The surface that this nanobody covers is made of one face of a helix, the strands beside it, and several loops, including the stretch at the start of the chain. It belongs to a thioredoxin domain-containing protein from an unclassified member of Candidatus Saccharibacteria, and the sequence may represent only one domain of that protein.

Target sequence: MADHTKGSENNKILLIEYGDYQCPSCSGAYPNVNTLMEEYGDDVTLVFRNFPLTAIHPNARAAAAVAEAAGLQGKFWEMHDKLYVSQNDWSGLDASKRTTVFNSYAQDLGLDMDKFNADVAGKEAGQKINFDMALGKSVDVAATPTFFLNGKKLDDATSSAIVQGDLTAIKAQLDELIKK

Starting nanobody: QVQLVESGGGSVQAGGSLRLSCAASGQTSSIGDMGWFRQAPGKEREGVAALTSSGGFTYYADSVKGRFTVSLDNAKNTVYLQMNSLKPEDTALYYCAALNRKGVLTPLPSLYDYWGQGTQVTVSA

This is the structural model for those sequences.
Amino acid sequence: MADHTKGSENNKILLIEYGDYQCPSCSGAYPNVNTLMEEYGDDVTLVFRNFPLTAIHPNARAAAAVAEAAGLQGKFWEMHDKLYVSQNDWSGLDASKRTTVFNSYAQDLGLDMDKFNADVAGKEAGQKINFDMALGKSVDVAATPTFFLNGKKLDDATSSAIVQGDLTAIKAQLDELIKK
Amino acid sequence: QVQLVESGGGSVQAGGSLRLSCAASGQTSSIGDMGWFRQAPGKEREGVAALTSSGGFTYYADSVKGRFTVSLDNAKNTVYLQMNSLKPEDTALYYCAALNRKGVLTPLPSLYDYWGQGTQVTVSA
Repeated sequence: MADHTKGSENNKILLIEYGDYQCPSCSGAYPNVNTLMEEYGDDVTLVFRNFPLTAIHPNARAAAAVAEAAGLQGKFWEMHDKLYVSQNDWSGLDASKRTTVFNSYAQDLGLDMDKFNADVAGKEAGQKINFDMALGKSVDVAATPTFFLNGKKLDDATSSAIVQGDLTAIKAQLDELIKK
Repeated sequence: QVQLVESGGGSVQAGGSLRLSCAASGQTSSIGDMGWFRQAPGKEREGVAALTSSGGFTYYADSVKGRFTVSLDNAKNTVYLQMNSLKPEDTALYYCAALNRKGVLTPLPSLYDYWGQGTQVTVSA
């Protein structure tokens, strides 16, 4: 299963995020991860992997499928962005209303809607989500967001600071890795 | 220290098969994920396949998916790359690499800590 990456593919620093589009902490981290990638994208490759917490977030898996389906038309990151930016608009909706909202996002992105609707329910999106969840579980992901830096899980303090917009600790770690 | 030794390279006609082996020795308890990379003349090194130390998760580059299979023999600390339906564009120096972290599953060569010397694969038209 191909990963969704941002930043140069030749970078020697890898930041992996396991995320849930319905998770408030993930929405909180989203703009701060973007700021980090704007500054560090020439040195750091970001990978996003799905980890929908379906027991507590009833729309999370549907949102993940929407992002993956958009990815099959080359618009993963645009849909990823839209889902987090607009989280409050869809998070509390029932299934029929959230589907209407998600379709409006796909239309705004100019997607082929017949293909999009087929892919949202399709095998490829489901398999990618299941693959990401199983891989996350195998490395003890239990909550979102969970970050790994070059394969090592970030400590709770650094992760919480990213959620809150204090990038001091993560930048110090990145700067140290870049100098090596 | 970890040493990786590739074997099984050679020349084959298009449509043929080869099986590469990578034997790990030394401080093998520090090895997590393992992968196969290749470098064709004039090109940068690229990821071909990777797997976690358990062998439960695999990655394949799009160009080899369905044709190549990576597998692991934990008892022998040996990784294999079965290459079927070989094409002239598969011609390259093939490298085995190992990462000292588990569950990363990355095609990025810069993340890998240990590298073999490489084994040549040549596919004639």

Residues are numbered sequentially along each chain, without an antibody numbering scheme. All structures and outcomes here are predictions from a structural model, plausible but untested by experiment.

At the outset, the binder's Phe57, in CDR2, and Leu105, in CDR3, lie against the target's helix around Phe131 and Leu135. The rest of CDR3 extends over the target's strands and loops, near Arg49, Leu14 and Gly151. Each candidate is made from the best design so far, the incumbent, and compared with it.

The first candidate, R101E/G103A/L108T, is much less likely to bind than the starting design, by the model. In the incumbent's CDR3, Arg101 rests on the target's Gly151 and Lys152, Gly103 grazes Arg49, Leu135 and Val139, and Leu108 lies against Glu9 and Thr45. With a charge reversed, a glycine replaced and a leucine shortened, the model cannot place the binder with confidence. The blame cannot be assigned to any one change.

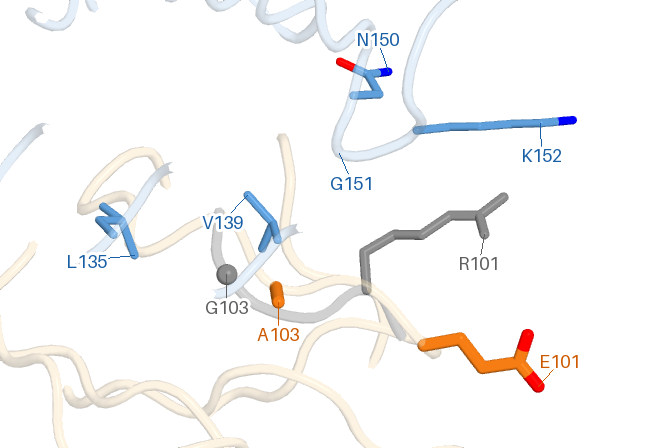
R101E and G103A laid onto the incumbent's pose, with old side chains in gray, new ones in orange, and the target's Leu135, Val139, Asn150, Gly151 and Lys152 in blue. These views use one predicted model apiece and draw its polar contacts as dashes; the discussion ignores those that don't recur across predictions.

G103I alone also makes binding much less likely in the model, and again no reliable pose emerges. The glycine makes only glancing contact with the target, so little direct packing is at stake. It may instead allow a backbone turn or a close approach that isoleucine, branched right next to the backbone, cannot manage.

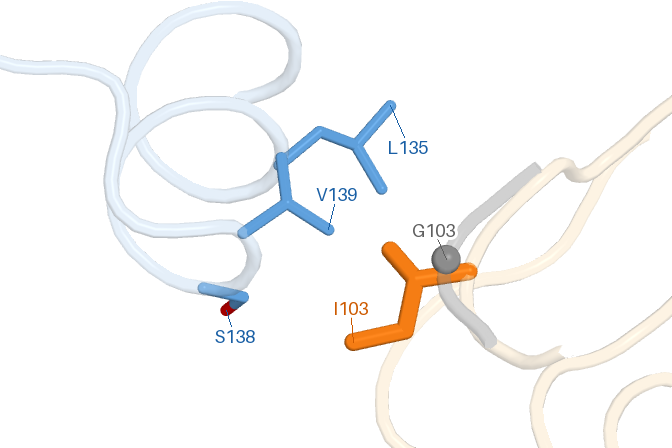
G103I beside the target's Leu135, Ser138 and Val139.

With L108F, the predicted chance of binding falls. The ring keeps the leucine's contacts with the target's Glu9 and Thr45 and also reaches Thr5. Elsewhere, however, the binder's Thr106 leaves Leu14, its Leu111 leaves Asn150, and its framework Glu44 loses a hydrogen bond to Asn10. The larger side chain appears to unseat its neighbors.

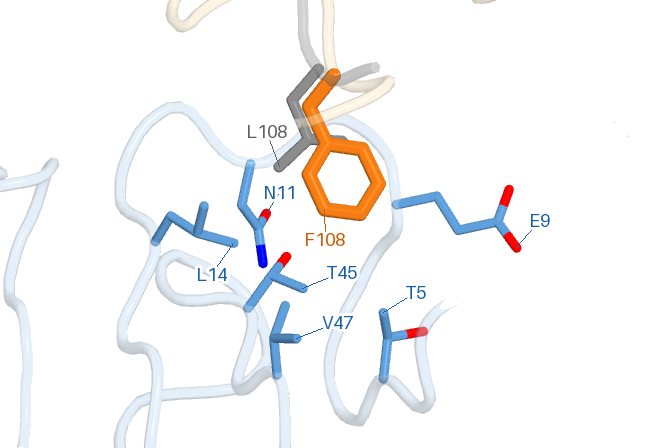
L108F among the target's Thr5, Glu9, Asn11, Leu14, Thr45 and Val47.

P107L gives a candidate that is more likely to bind, by the model, and it becomes the incumbent. Neither proline nor leucine at this CDR3 position touches the target steadily. The gains come elsewhere: the binder's Leu108 now reaches the target's Leu14, and its Tyr59 settles against Met1 and Asp3. Proline restricts the backbone, so removing it may let the loop sit more comfortably.

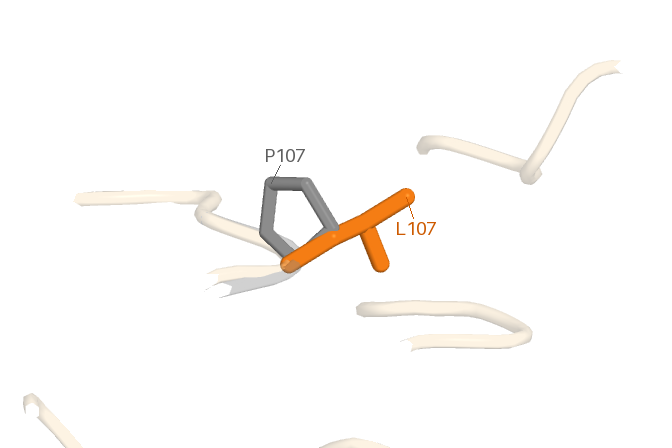
P107L, with no target residue near enough to be drawn.

The model rates T52S/F57T/Y59F, all in CDR2, far less likely to bind. In the incumbent, Thr52 brushes the target's Leu135, and Phe57 covers Phe131, Ala134 and Leu135. Tyr59 lies along Met1, Ala2, Asp3 and Phe131, with a hydrogen bond to Asp3. The candidate has no dependable pose. Losing a ring from the hydrophobic helix face is a plausible cause, but the changes are not separated here.

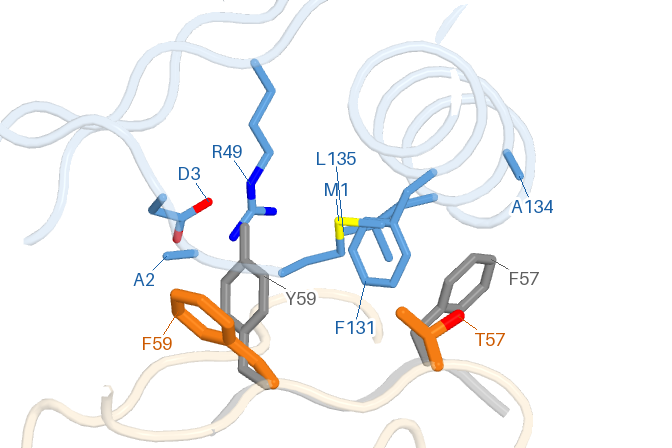
Y59F and F57T laid onto the incumbent's pose, near the target's Met1, Ala2, Asp3, Arg49, Phe131, Ala134 and Leu135.

F57A by itself sharply lowers the modelled likelihood of binding. Where phenylalanine spreads across the target's Phe131, Ala134 and Leu135, alanine only just reaches Phe131. Both side chains are nonpolar, so the loss suggests that this patch needs one large enough to shield it from water.

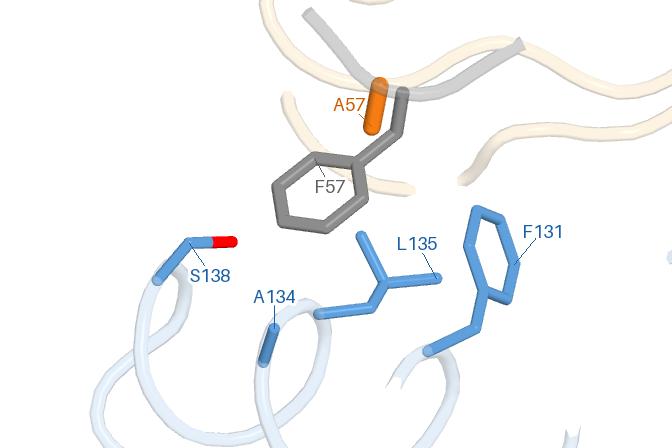
F57A facing the target's Phe131, Ala134, Leu135 and Ser138.

For T58P/L108G/L111F, binding is predicted to be much less likely. Proline, like threonine, only skims the target's Phe131. Gly108 gives up the leucine's packing on Glu9 and Leu14, retaining a faint touch on Glu9. Phe111 keeps Leu14 but trades Asn150 for Asn11, Lys12 and Ile13. The binder's Tyr59 also stops packing on Asp3, and a backbone hydrogen bond to the target's Arg49 passes from Leu105 to Gly103. The ring's wider reach does not rescue this combination.

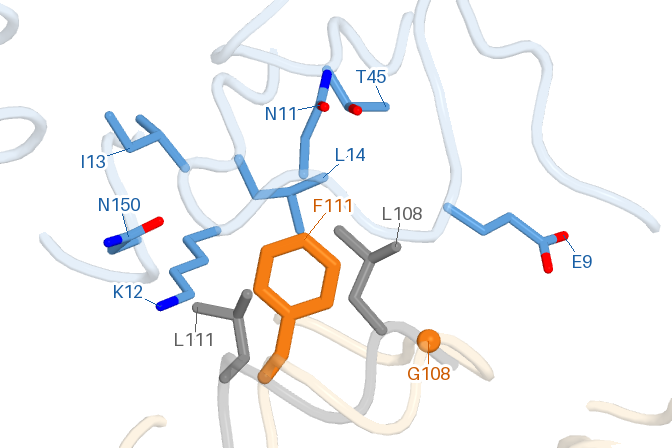
L111F and L108G near the target's Glu9, Asn11, Lys12, Ile13, Leu14, Thr45 and Asn150.

T58V/Y59F/R101Y is about as likely to bind as the incumbent, by the model, and is not carried forward. Val58 remains at the fringe of the target's Phe131. Phe59, lacking a hydroxyl, loses the hydrogen bond to Asp3 and packs only on Met1. Tyr101 still covers Gly151 and Lys152 but lacks the arginine's hydrogen bond to the Asn150 backbone, and the binder's Leu108 slips off Leu14. Neither hydrogen bond seems essential, although effects within a combination can cancel.

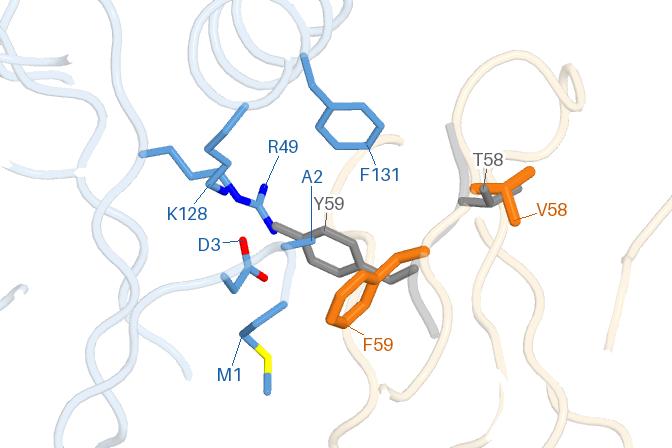
Y59F and T58V near the target's Met1, Ala2, Asp3, Arg49, Lys128 and Phe131.

F57E leaves the binder far less likely to bind, according to the model, which finds no convincing way to seat it. Glutamate offers a charged group where the ring lay on the target's Phe131, Ala134 and Leu135, none of which can compensate for burying a charge. Together with the alanine result, this suggests that both size and nonpolar character matter here.

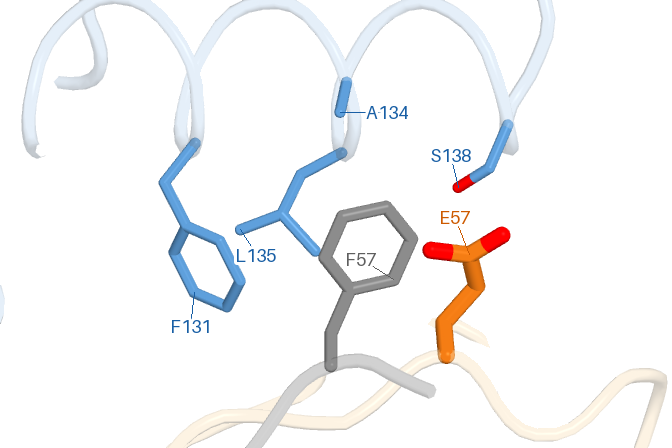
F57E beside the target's Phe131, Ala134, Leu135 and Ser138.

On its own, R101Y leaves the predicted likelihood of binding essentially unchanged, and the incumbent keeps its arginine. Tyrosine again lies on the target's Gly151 and Lys152 without bonding to Asn150. The binder's Tyr59 loses its packing on Asp3, and Gly103 replaces Leu105 in bonding to Arg49. This target loop seems to accept either a long side chain or a flat one, with no need for positive charge.

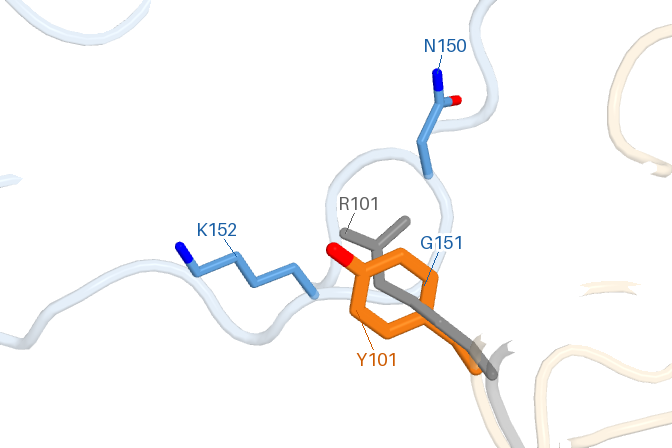
R101Y against the target's Asn150, Gly151 and Lys152.

R101F/L105F/L111F is, by the model, much less likely to bind. Phe101 touches the target's Asn150 but abandons Gly151 and Lys152. Phe105 preserves the leucine's packing on Phe131 and Leu135 and its backbone bond to Arg49, while Phe111 moves off Asn150 to lie along Asn11 through Leu14 and Thr45. The whole pose shifts. The binder's Tyr59 and Ser110 gain hydrogen bonds, but Tyr59 stops packing on Ala2 and Asp3, and Thr106 leaves Leu14. The added rings may together be too bulky for the original fit.

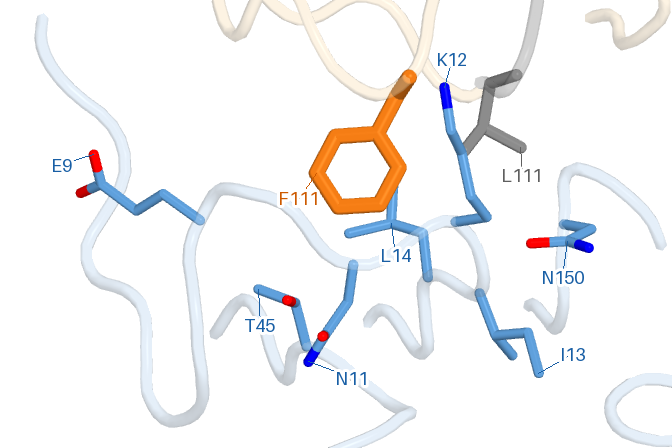
L111F near the target's Glu9, Asn11, Lys12, Ile13, Leu14, Thr45 and Asn150.

S110A raises the modelled likelihood of binding, and this candidate takes over as incumbent, keeping P107L. In CDR3, Ser110 packs on the target's Lys12 and hydrogen-bonds to the backbone of Asn11; alanine retains only the packing. The contacts do not explain the gain. One possibility is that the bond does not repay the cost of stripping water from the hydroxyl.

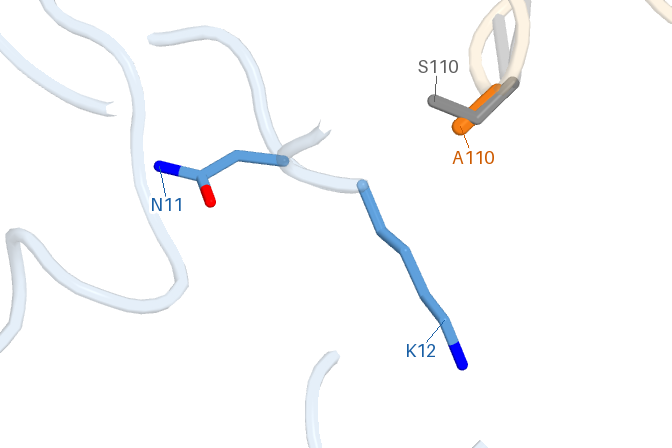
S110A next to the target's Asn11 and Lys12.

The model judges L108N less likely to bind. Asparagine turns from the leucine's partners on the target, Glu9, Leu14 and Thr45, to touch Asn10 and bond to the Asn11 backbone. The binder's Leu111 picks up Lys12, but Thr106 loses Leu14, Tyr59 stops packing on Asp3, and the Arg49 bond moves from Leu105 to Gly103. A new polar contact seems a poor exchange for nonpolar cover over Leu14.

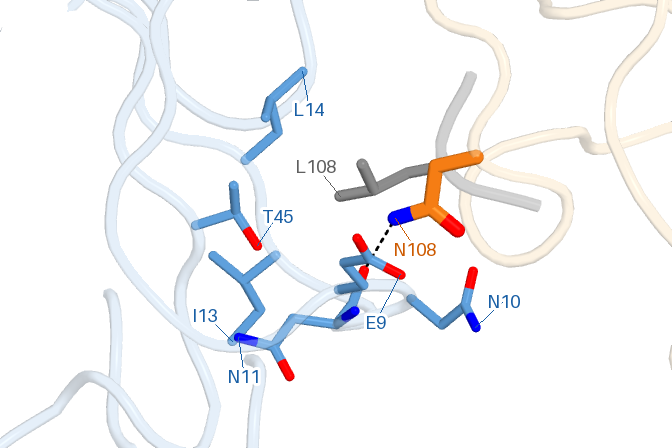
L108N among the target's Glu9, Asn10, Asn11, Ile13, Leu14 and Thr45.

Binding also becomes less likely with L105A, the model predicts. The backbone hydrogen bond to the target's Arg49 survives, but alanine is too short to reach Phe131 and Leu135. The binder's Thr58 gains a backbone bond to Met1 and its Val104 gains contact with Gly151, without making up the difference. The leucine probably helps Phe57 bury the helix face.

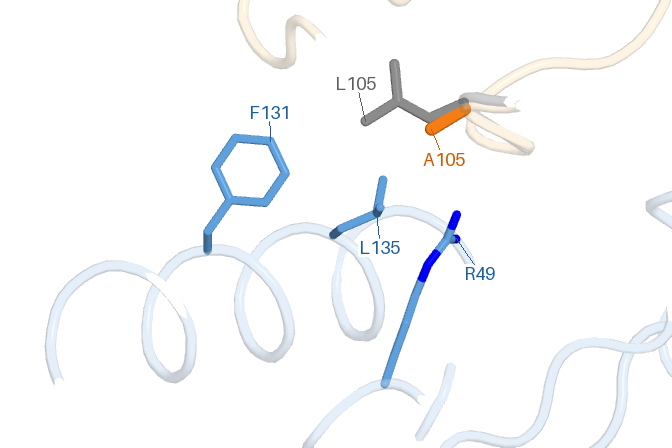
L105A near the target's Arg49, Phe131 and Leu135.

Y59L/L99M/P109K is more likely to bind, by the model, and all three changes pass into the new incumbent. Leu59 keeps the tyrosine's packing on the target's Ala2 and Asp3, but not its contact with Met1 or its bond to the Asp3 backbone. Position 99, in CDR3, has no steady target contact before or after. Where Pro109 merely grazes Glu9, lysine hydrogen-bonds to Asn10. The binder's Thr58 also gains a backbone bond to Met1 and its Val104 reaches Gly151, though framework Glu46 comes close to the like-charged Glu9. Lysine may suit this polar target loop, but no change can be credited individually.

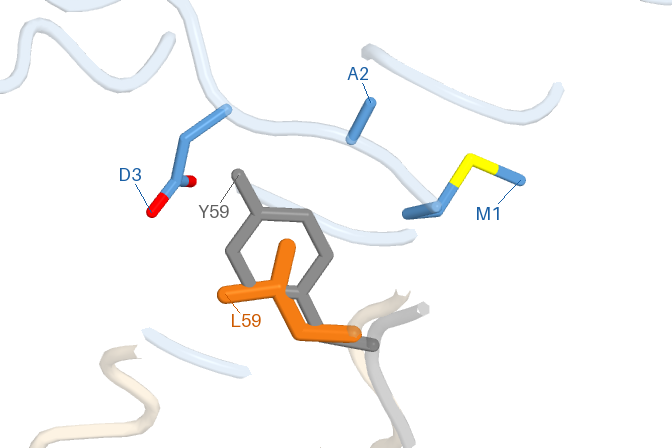
Y59L alongside the target's Met1, Ala2 and Asp3.

G103W makes the binder less likely to bind in the model. Tryptophan does find a place, packing on the target's Ser138 and Val139, where glycine only skirts Arg49, Leu135 and Val139. Since this large ring costs less than isoleucine did in the starting design, size alone is an unlikely explanation. A need for glycine's backbone freedom would fit both results.

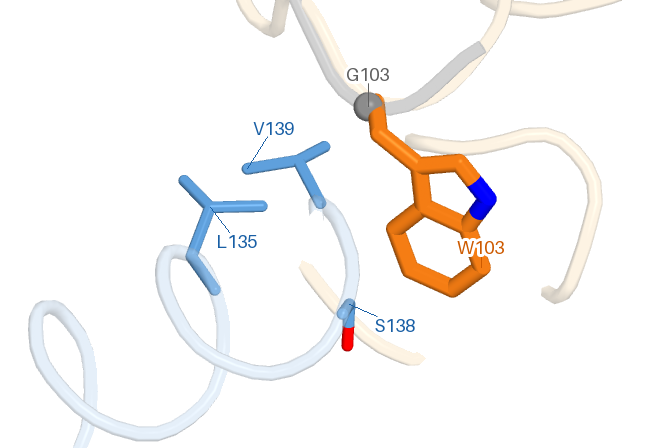
G103W beside the target's Leu135, Ser138 and Val139.

Under L108G, the computed likelihood of binding drops. The leucine's packing on the target's Glu9, Leu14 and Thr45 dwindles to a trace of contact with Glu9, and the binder's Val104 loses Gly151. Glycine, asparagine and phenylalanine each fare worse here, suggesting a site that fits a nonpolar side chain of medium size.

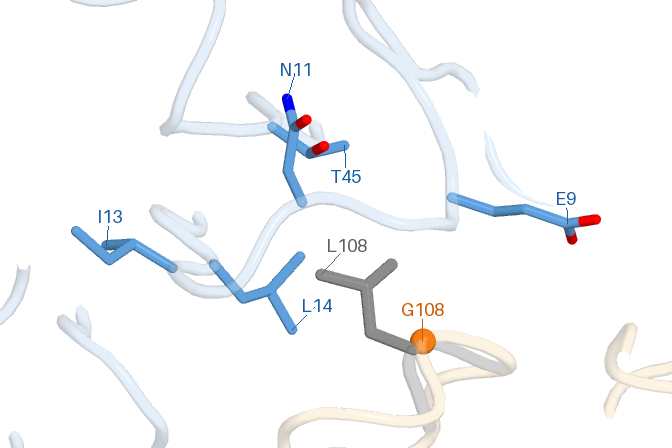
L108G near the target's Glu9, Asn11, Ile13, Leu14 and Thr45.

The best design overall is Y59L/L99M/P107L/P109K/S110A. By the model it is far more likely to bind than the starting nanobody, and its interface is predicted with confidence.

Final sequence: QVQLVESGGGSVQAGGSLRLSCAASGQTSSIGDMGWFRQAPGKEREGVAALTSSGGFTLYADSVKGRFTVSLDNAKNTVYLQMNSLKPEDTALYYCAAMNRKGVLTLLKALYDYWGQGTQVTVSA

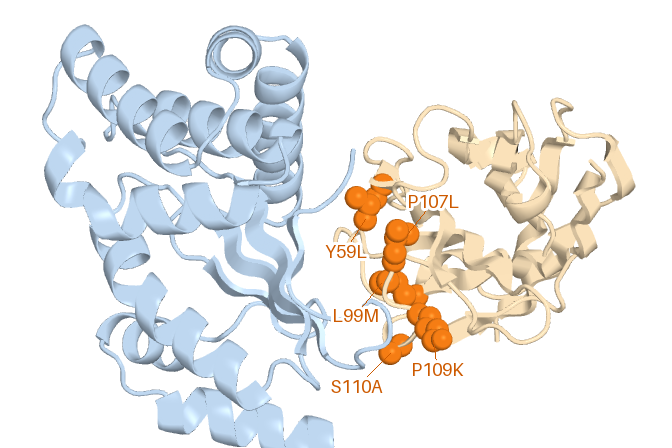
The whole final complex, with the target in pale blue, the binder in pale orange, and side chains that differ from the start as orange spheres.

Against this target, the predictions favor nonpolar cover in two places. The helix face at Phe131, Ala134 and Leu135 calls for a large hydrophobic side chain at binder position 57, best filled here by phenylalanine, with leucine at 105 alongside. The patch around the target's Leu14 and Thr45 favors leucine at binder position 108, flanked by Thr106 and Leu111. Between these patches, the backbones of the binder's Val104 and Leu105 hydrogen-bond to the target's Arg49, and glycine is preferred at 103.

The edges allow more choice. Arginine or tyrosine at binder position 101 can cover the target's Gly151 and Lys152, and alanine is favored over serine at 110, beside Lys12. Leucine is preferred to proline at 107, while Leu59 and Lys109 are supported only as a set with Met99. The predictions argue against a small or charged residue at 57, a shortened side chain at 105, bulk at 103, and a tiny, polar or aromatic residue at 108. They also warn against trading well-fitted nonpolar packing for an extra hydrogen bond or a ring that simply touches more of the target.